Side-chain replacements in a minibinder against a phage protein

The target was a phage protein from Pseudomonadota, possibly a single domain of it, with this sequence: MDRNTAFTDGELFGVPCEAGAVIDAGHVVCVNAAGFAIAGTPAADNTVIGVSDDVADNTGGAQGACLVMVRRNKAFALDNDTAAPVTQALVGKDCYLLDSHTVTSTDNSKANPVAGRVLCVSPEDGVLVLIG

Its binding site combined strands, which carried nonpolar residues such as P16, L67 and M69, with loops, which carried the acidic D24, D54 and D57 and a glycine-rich stretch from N58 to A65.

The binder was a helical miniprotein of 68 residues, and its starting sequence was: SPDYEALFSPEALRAFRPNLLRLAARRGVRAARRQIRQKIEYARSIGVRDYGRVLRTFRRYDREVRRQ

The two are predicted to dock like this:
């Protein structure tokens, strides 16, 4: 049976925040194992979902009390790890999350989730990463 | 996965009010009003069952935030 499946472009959407989470605007956003948003933090069970479009401050709030608006399917300019930098050899390949504004070349024995696909590496502008 | 409908239950909306007022105090009235708009749009997008109640509640909270 055919169905009329509703759709959006999927490029800006709200995600309920973890209890007490604070996510500044323009930062990488993860969901934790429970599916609640936190500022981008490397952990094996965290999944990168995009970059925050506005601040979400759930200080003192219960799980899900606040939403963060997440933007995806865009290329984001993020900082490059100085210890394990993303290099030209990784263009077209995955890079990994180091913190909410920085990517690295190593998955750190699978502790660092994939941040996105590397599009460009620049000394001045960091790493252009397609997230989405 | 989060229970999306439960985020807009009467209980959840009552609990959201103090969170919203704290947000206004910490980040300003404009940030709190943006959070209200975001939650209204999210409720619409997921097809919450009693959208009319949700909208009326958030309009009341918006008036309260504007008085801050």
């Amino acid at each position: 049976m055919d169905r009329n499946t509703a759709f959006t472009d999927g490029e800006l959407f709200g995600v309920p925040c973890e209890a007490g989470a604070v996510i500044d605007a323009g930062h990488v956003v993860c969901v934790n194992a429970a599916g609640f948003a936190i500022a981008g933090t490397p952990a094996a069970d965290n999944t990168v979902i995009g970059v925050s479009d506005d601040v979400a401050d759930n200080t003192g709030g219960a799980q899900g009390a606040c939403l963060v608006m997440v933007r995806r399917n865009k290329a984001f300019a993020l900082d490059n790890d100085t210890a394990a930098p993303v290099t030209q050899a990784l263009v077209g390949k995955d890079c990994y999350l180091l913190d909410s504004h920085t990517v690295t070349s190593t998955d750190n024995s699978k502790a660092n989730p994939v941040a996105g696909r590397v599009l460009c590496v620049s000394p001045e502008d960091g790493v252009l990463v397609l997230i989405g | 996965s989060p229970d999306y409908e439960a985020l807009f239950s009467p209980e959840a909306l009552r609990a959201f009010r103090p969170n919203l007022l704290r947000l206004a105090a910490r980040r300003g009235v404009r940030a709190a009003r943006r959070q209200i708009r975001q939650k209204i749009e999210y409720a619409r997008s997921i097809g919450v069952r009693d959208y009319g109640r949700v909208l009326r509640t958030f309009r009341r909270y918006d008036r309260e935030v504007r008085r801050q």

Each candidate was made from the current lead, the best design up to that point, and compared with it. All structures and outcomes were computed rather than measured, so every effect on binding is a prediction.

The first candidate changed R to W at position 26, in the binder's second helix. Relative to the starting design, it was predicted to be a poorer binder. R26 had formed a salt bridge with the target's D57 and rested against its T59. Tryptophan has no charge to pair with an aspartate, a plausible cause, although the variant could not be placed on the target reliably.

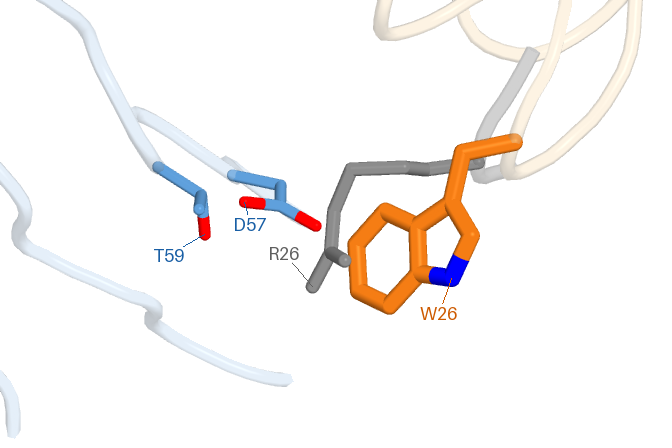
R to W at position 26, laid onto the earlier pose, with the old side chain in gray, the new one in orange and the target's D57 and T59 in blue. Each close-up shows one of several predicted models, with close polar atoms joined by dashes; the text follows the consensus of the predictions, so the two can differ.

The next replacement was R to L at position 26. On this prediction, binding would be weaker. Again no dependable pose emerged. Leucine is much smaller than tryptophan, so the missing salt bridge to the target's D57 seemed a likelier shared cause than bulk.

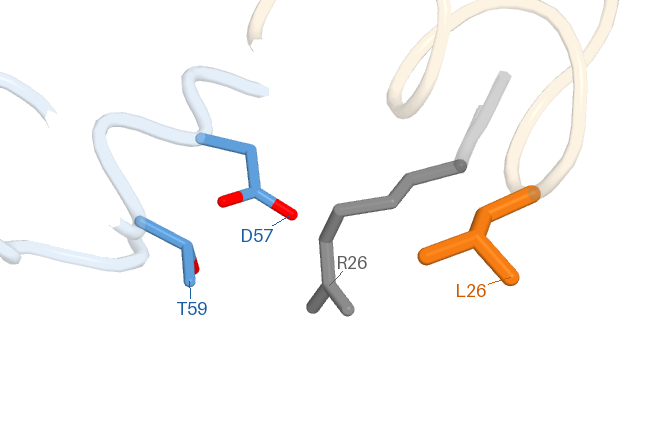
R to L at position 26, with the target's D57 and T59.

With R to I at position 27, also in the second helix, predicted binding went down. R27 had formed salt bridges with both D24 and D57 of the target. The variant's placement was uncertain, but a hydrocarbon side chain could replace neither charge pair. The starting design remained the current lead.

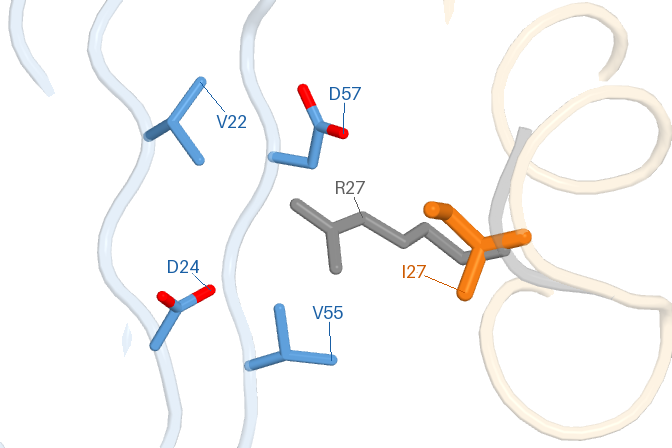
R to I at position 27, laid onto the earlier pose, with the target's V22, D24, V55 and D57.

Per the model, Q to L at position 38, in the third helix, greatly boosted affinity. Glutamine had touched only the target's M69, whereas leucine lay against both L67 and M69, probably a better match for this nonpolar patch. Elsewhere, the binder's R26 gained a hydrogen bond to the target's T59, while the binder's R27 lost its salt bridge to D24. This candidate became the current lead.

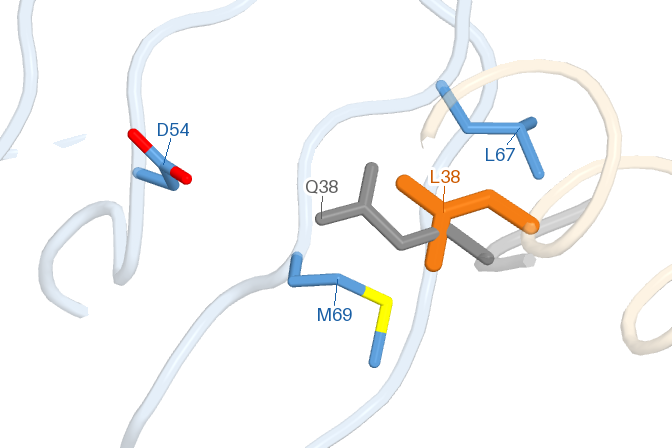
Q to L at position 38, with the target's D54, L67 and M69.

Relative to that lead, K to L at position 39 gave a better predicted binder. Lysine had hydrogen-bonded to the backbone of the target's G64 and A65. Leucine instead leaned on the target's L67, and the binder's N19 picked up a hydrogen bond to the A65 backbone. The exchange may have paid because it added nonpolar contact while the loop still had a polar partner. L39 was carried forward.

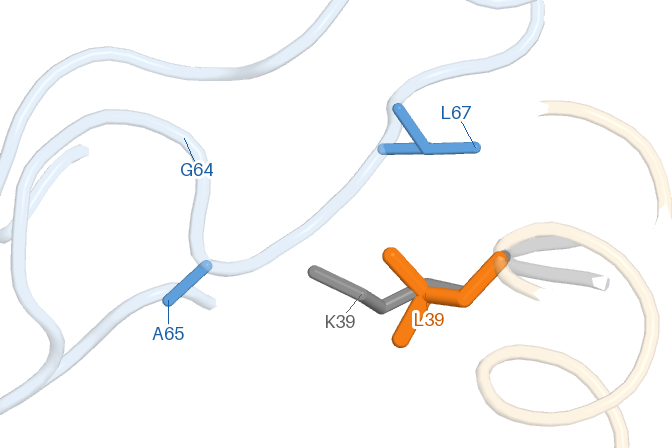
K to L at position 39, with the target's G64, A65 and L67.

Farther along the third helix came Y to F at position 42, which was expected to make binding stronger. Both rings sat against the target's P16 and L67, and the binder's P2 gained a contact with the target's G35. Removing a hydroxyl can make a ring easier to bury on a nonpolar surface, though the unchanged local contacts did not establish the reason. F42 joined the current lead.

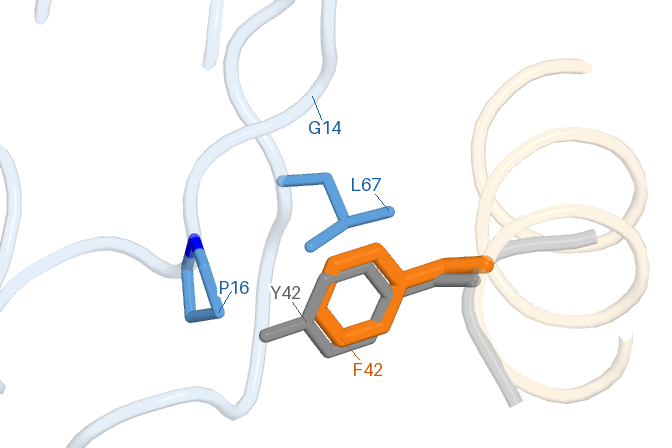
Y to F at position 42, with the target's G14, P16 and L67.

After L to M at position 39, computed binding stayed about where it was. The longer, more flexible methionine reached the target's A65 and C66 as well as L67, which leucine already touched. Reaching more residues brought no clear advantage, and L39 was retained.

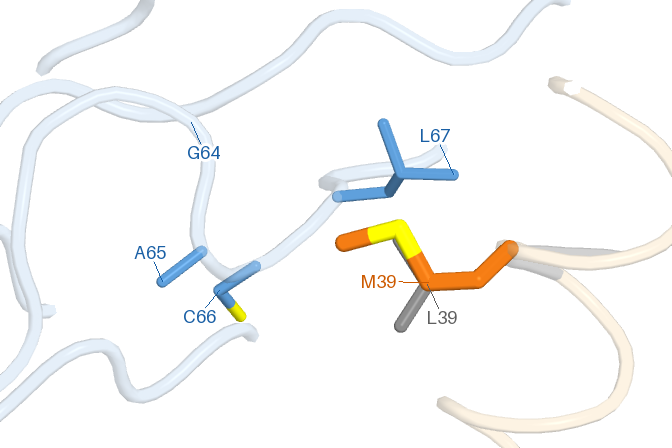
L to M at position 39, with the target's G64, A65, C66 and L67.

According to the model, N to V at position 19, in the second helix, sharply lowered affinity. Asparagine had hydrogen-bonded to the backbone of the target's A65. Valine, whose side chain cannot do so, lay against the target's C66 and L67, with the binder in a different pose. This suggested that the amide helped to hold the binder in register.

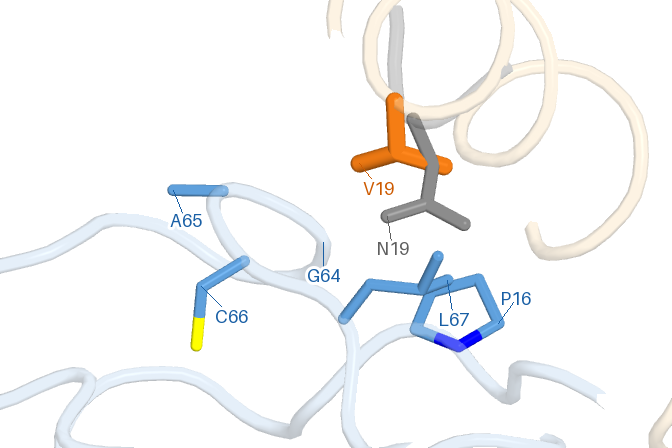
N to V at position 19, with the old binder laid onto the new pose beside the target's P16, G64, A65, C66 and L67.

Compared with the current lead, N to I at position 19 made a far poorer binder in the prediction. No trustworthy pose was found, so new contacts could not be read. Like valine, isoleucine is branched and nonpolar, and the result was consistent with a need for the hydrogen bond to the target's A65.

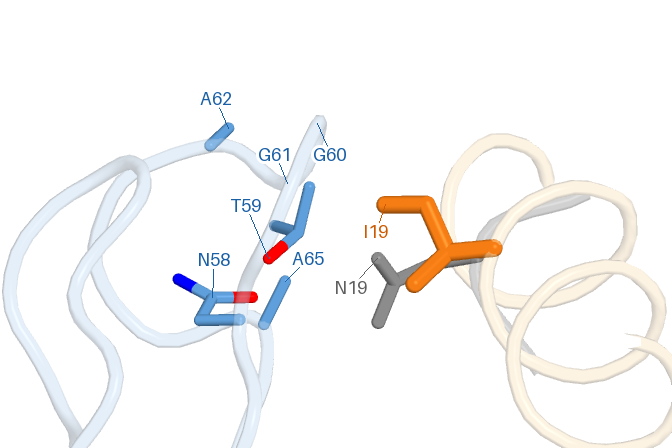
N to I at position 19, laid onto the earlier pose, with the target's N58 to A62 and A65.

Another candidate carried L to Y at position 39. On this prediction, binding would be much weaker. Tyrosine kept leucine's contact with the target's L67, also touched A65 and C66, and hydrogen-bonded to the backbone of G64 and C66. These contacts did not explain the loss. Perhaps the rigid ring fitted poorly in a space that accepted leucine or methionine.

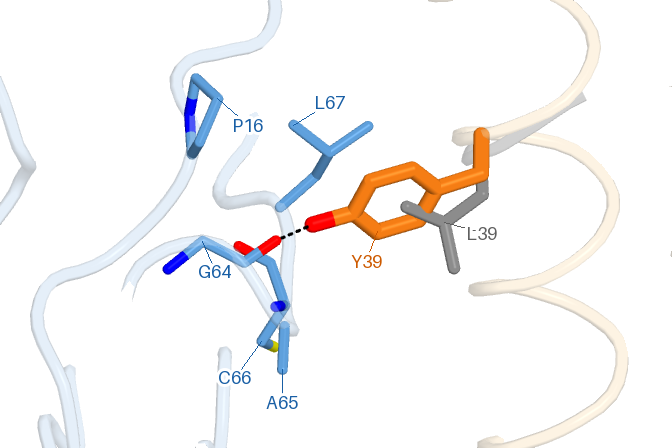
L to Y at position 39, with the target's P16, G64, A65, C66 and L67.

With L to N at position 38, predicted binding held roughly level. Asparagine touched the target's M69 but no longer L67. Meanwhile the binder's R27 regained its salt bridge to the target's D24 and touched V55, the binder's Q35 met the target's L67, and the binder's R22 lost a hydrogen bond to the G60 backbone. These changes may have balanced out, though they left unclear why asparagine matched leucine when the similar glutamine had not. The lead was unchanged.

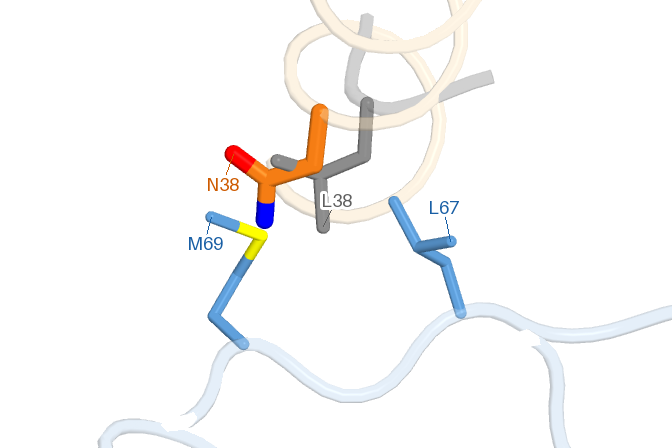
L to N at position 38, with the target's L67 and M69.

Per the model, L to Y at position 38 raised affinity. Tyrosine gave up the target's L67 but stayed against M69, and it both touched and hydrogen-bonded to D54. A ring with a polar tip seemed well suited to this border between nonpolar and acidic surface. The binder also gained a hydrogen bond from N19 to the target's N58, and contacts from Q35 and F42 to the target's L67 and G14, respectively. Y38 replaced L38 in the current lead.

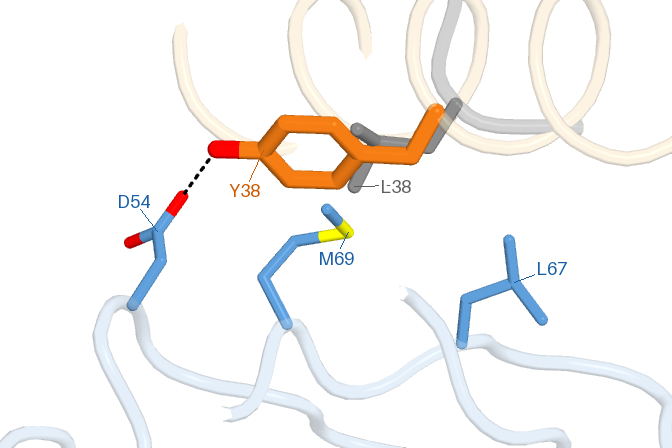
L to Y at position 38, with the target's D54, L67 and M69.

Relative to this lead, R to G at position 22, in the second helix, gave a roughly equivalent predicted binder. Arginine had hydrogen-bonded to the backbone of the target's T59 and G60, whereas glycine made no lasting contact. The binder's N19 and R26 also lost their hydrogen bonds to the target's loop, while its L23 came against the target's D57. The contacts did not explain why so much loss was tolerated. R22 was kept.

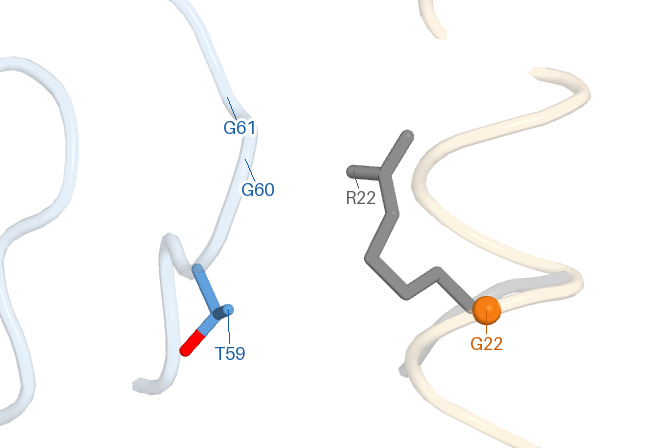
R to G at position 22, with the target's T59, G60 and G61.

The replacement of R to H at position 26 was expected to make binding weaker. Arginine had paired with the target's D57 and hydrogen-bonded to T59. Histidine, shorter and mostly uncharged at neutral pH, held no consistent contact, and the binder's R22 lost its bond to the target's G60 backbone. Both reach and charge probably mattered.

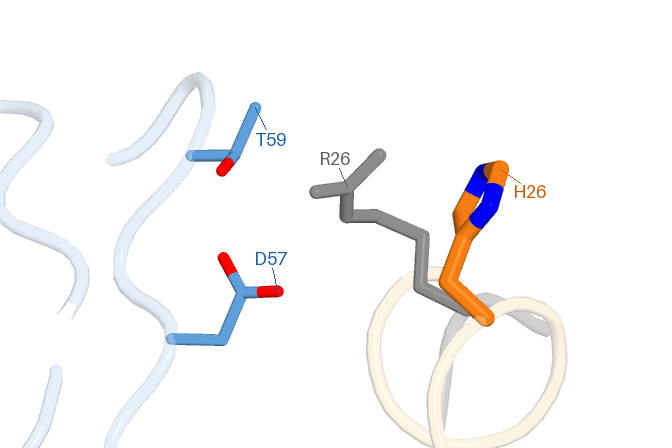
R to H at position 26, with the target's D57 and T59.

For A to R at position 25, computed binding was essentially unchanged. Neither side chain engaged the target steadily from this spot on the second helix, so the added charge apparently found no partner. The binder's N19 lost its hydrogen bonds to the target's N58 and A65 without evident cost. The lead kept A25.

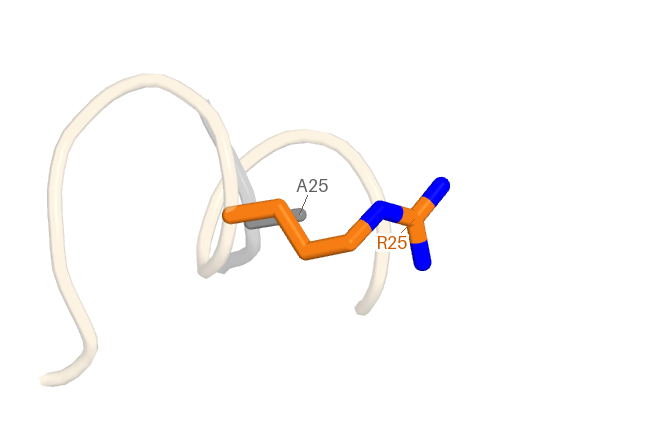
A to R at position 25, with no target residue near enough to be drawn.

In the model, R to M at position 22 greatly lowered affinity. Methionine lost arginine's bonds to the backbone of the target's T59 and G60 and found no stable contact, and the binder adopted another pose. Since glycine had been tolerated here, the lost bonds alone could not account for this. A long nonpolar side chain may instead have favored a less productive arrangement.

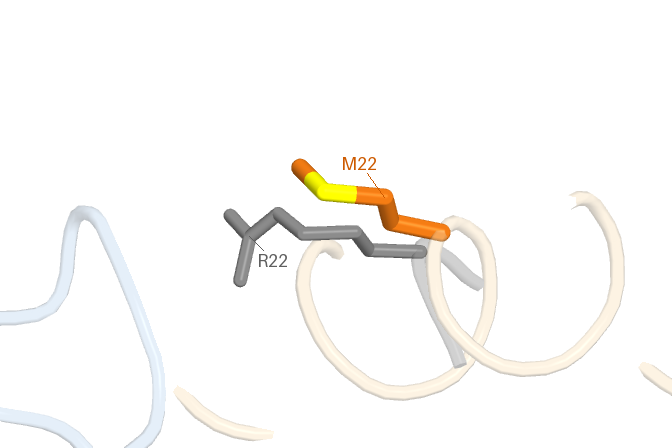
R to M at position 22, with the old binder laid onto the new pose and no target residue near enough to be drawn.

Against the current lead, N to F at position 19 made a far poorer predicted binder. In place of hydrogen bonds to the target's N58 and A65, the ring pressed on N58, G61, A65 and C66. The pose shifted, and the binder's R22 and R26 lost their hydrogen bonds to the target's T59, with R22 also ceasing to rest on G60. The bulky ring probably disturbed the way the second helix met the loop.

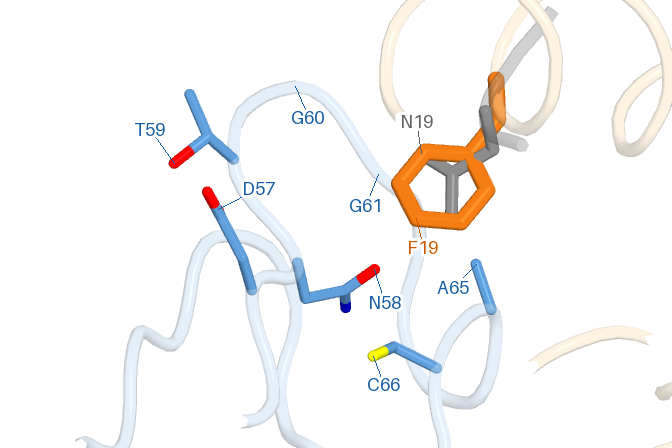
N to F at position 19, with the target's D57 to G61, A65 and C66.

A further candidate changed R to N at position 26. On this prediction, binding would be weaker. Asparagine only grazed the target's D57, where arginine had formed a salt bridge, and the binder's P2 lost contact with the target's G35. Polarity alone appeared to be no substitute for a long, positively charged side chain, and R26 stayed.

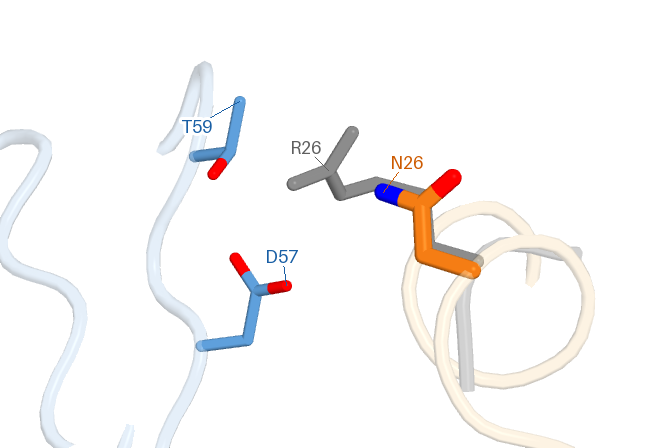
R to N at position 26, with the target's D57 and T59.

The best design overall carried Q to Y at position 38, K to L at position 39 and Y to F at position 42. It was predicted to bind far better than the start, with a confidently modeled interface, and its sequence was: SPDYEALFSPEALRAFRPNLLRLAARRGVRAARRQIRYLIEFARSIGVRDYGRVLRTFRRYDREVRRQ

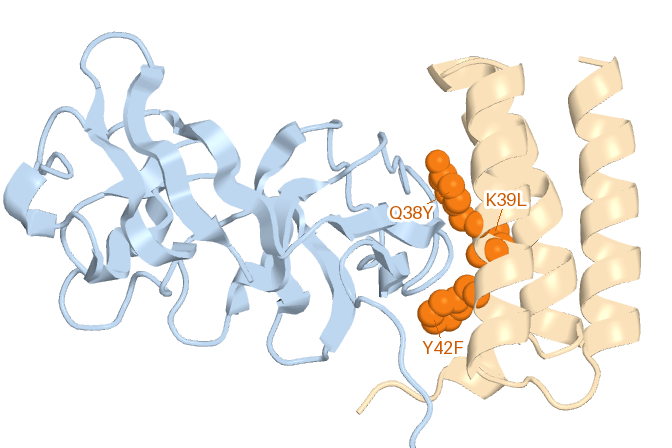
The whole final complex, with the target in pale blue, the binder in pale orange and the side chains that differ from the start as orange spheres.

Taken together, the predictions favored a polar second helix facing the target's loops. Arginine was preferred at binder positions 26 and 27, where both paired with the target's D57 and R27 also reached D24. Every replacement tried at either position lowered predicted binding. Position 19 favored the small, polar asparagine over valine, isoleucine and phenylalanine, even though its hydrogen bonds sometimes vanished without penalty. Position 22 accepted arginine or glycine, but not methionine.

On the third helix, the predictions favored side chains fitted to the target's strands: leucine or methionine at binder position 39 against L67, phenylalanine at 42 against G14, P16 and L67, and tyrosine at 38 spanning M69 and D54. The binder's P2, Y4, L7, F16, R34 and Q35 also touched the target but were never varied. The choices to avoid, on these predictions, were removing the charges at 26 and 27, putting nonpolar side chains at 19, and placing tyrosine at 39, however many contacts it appeared to add.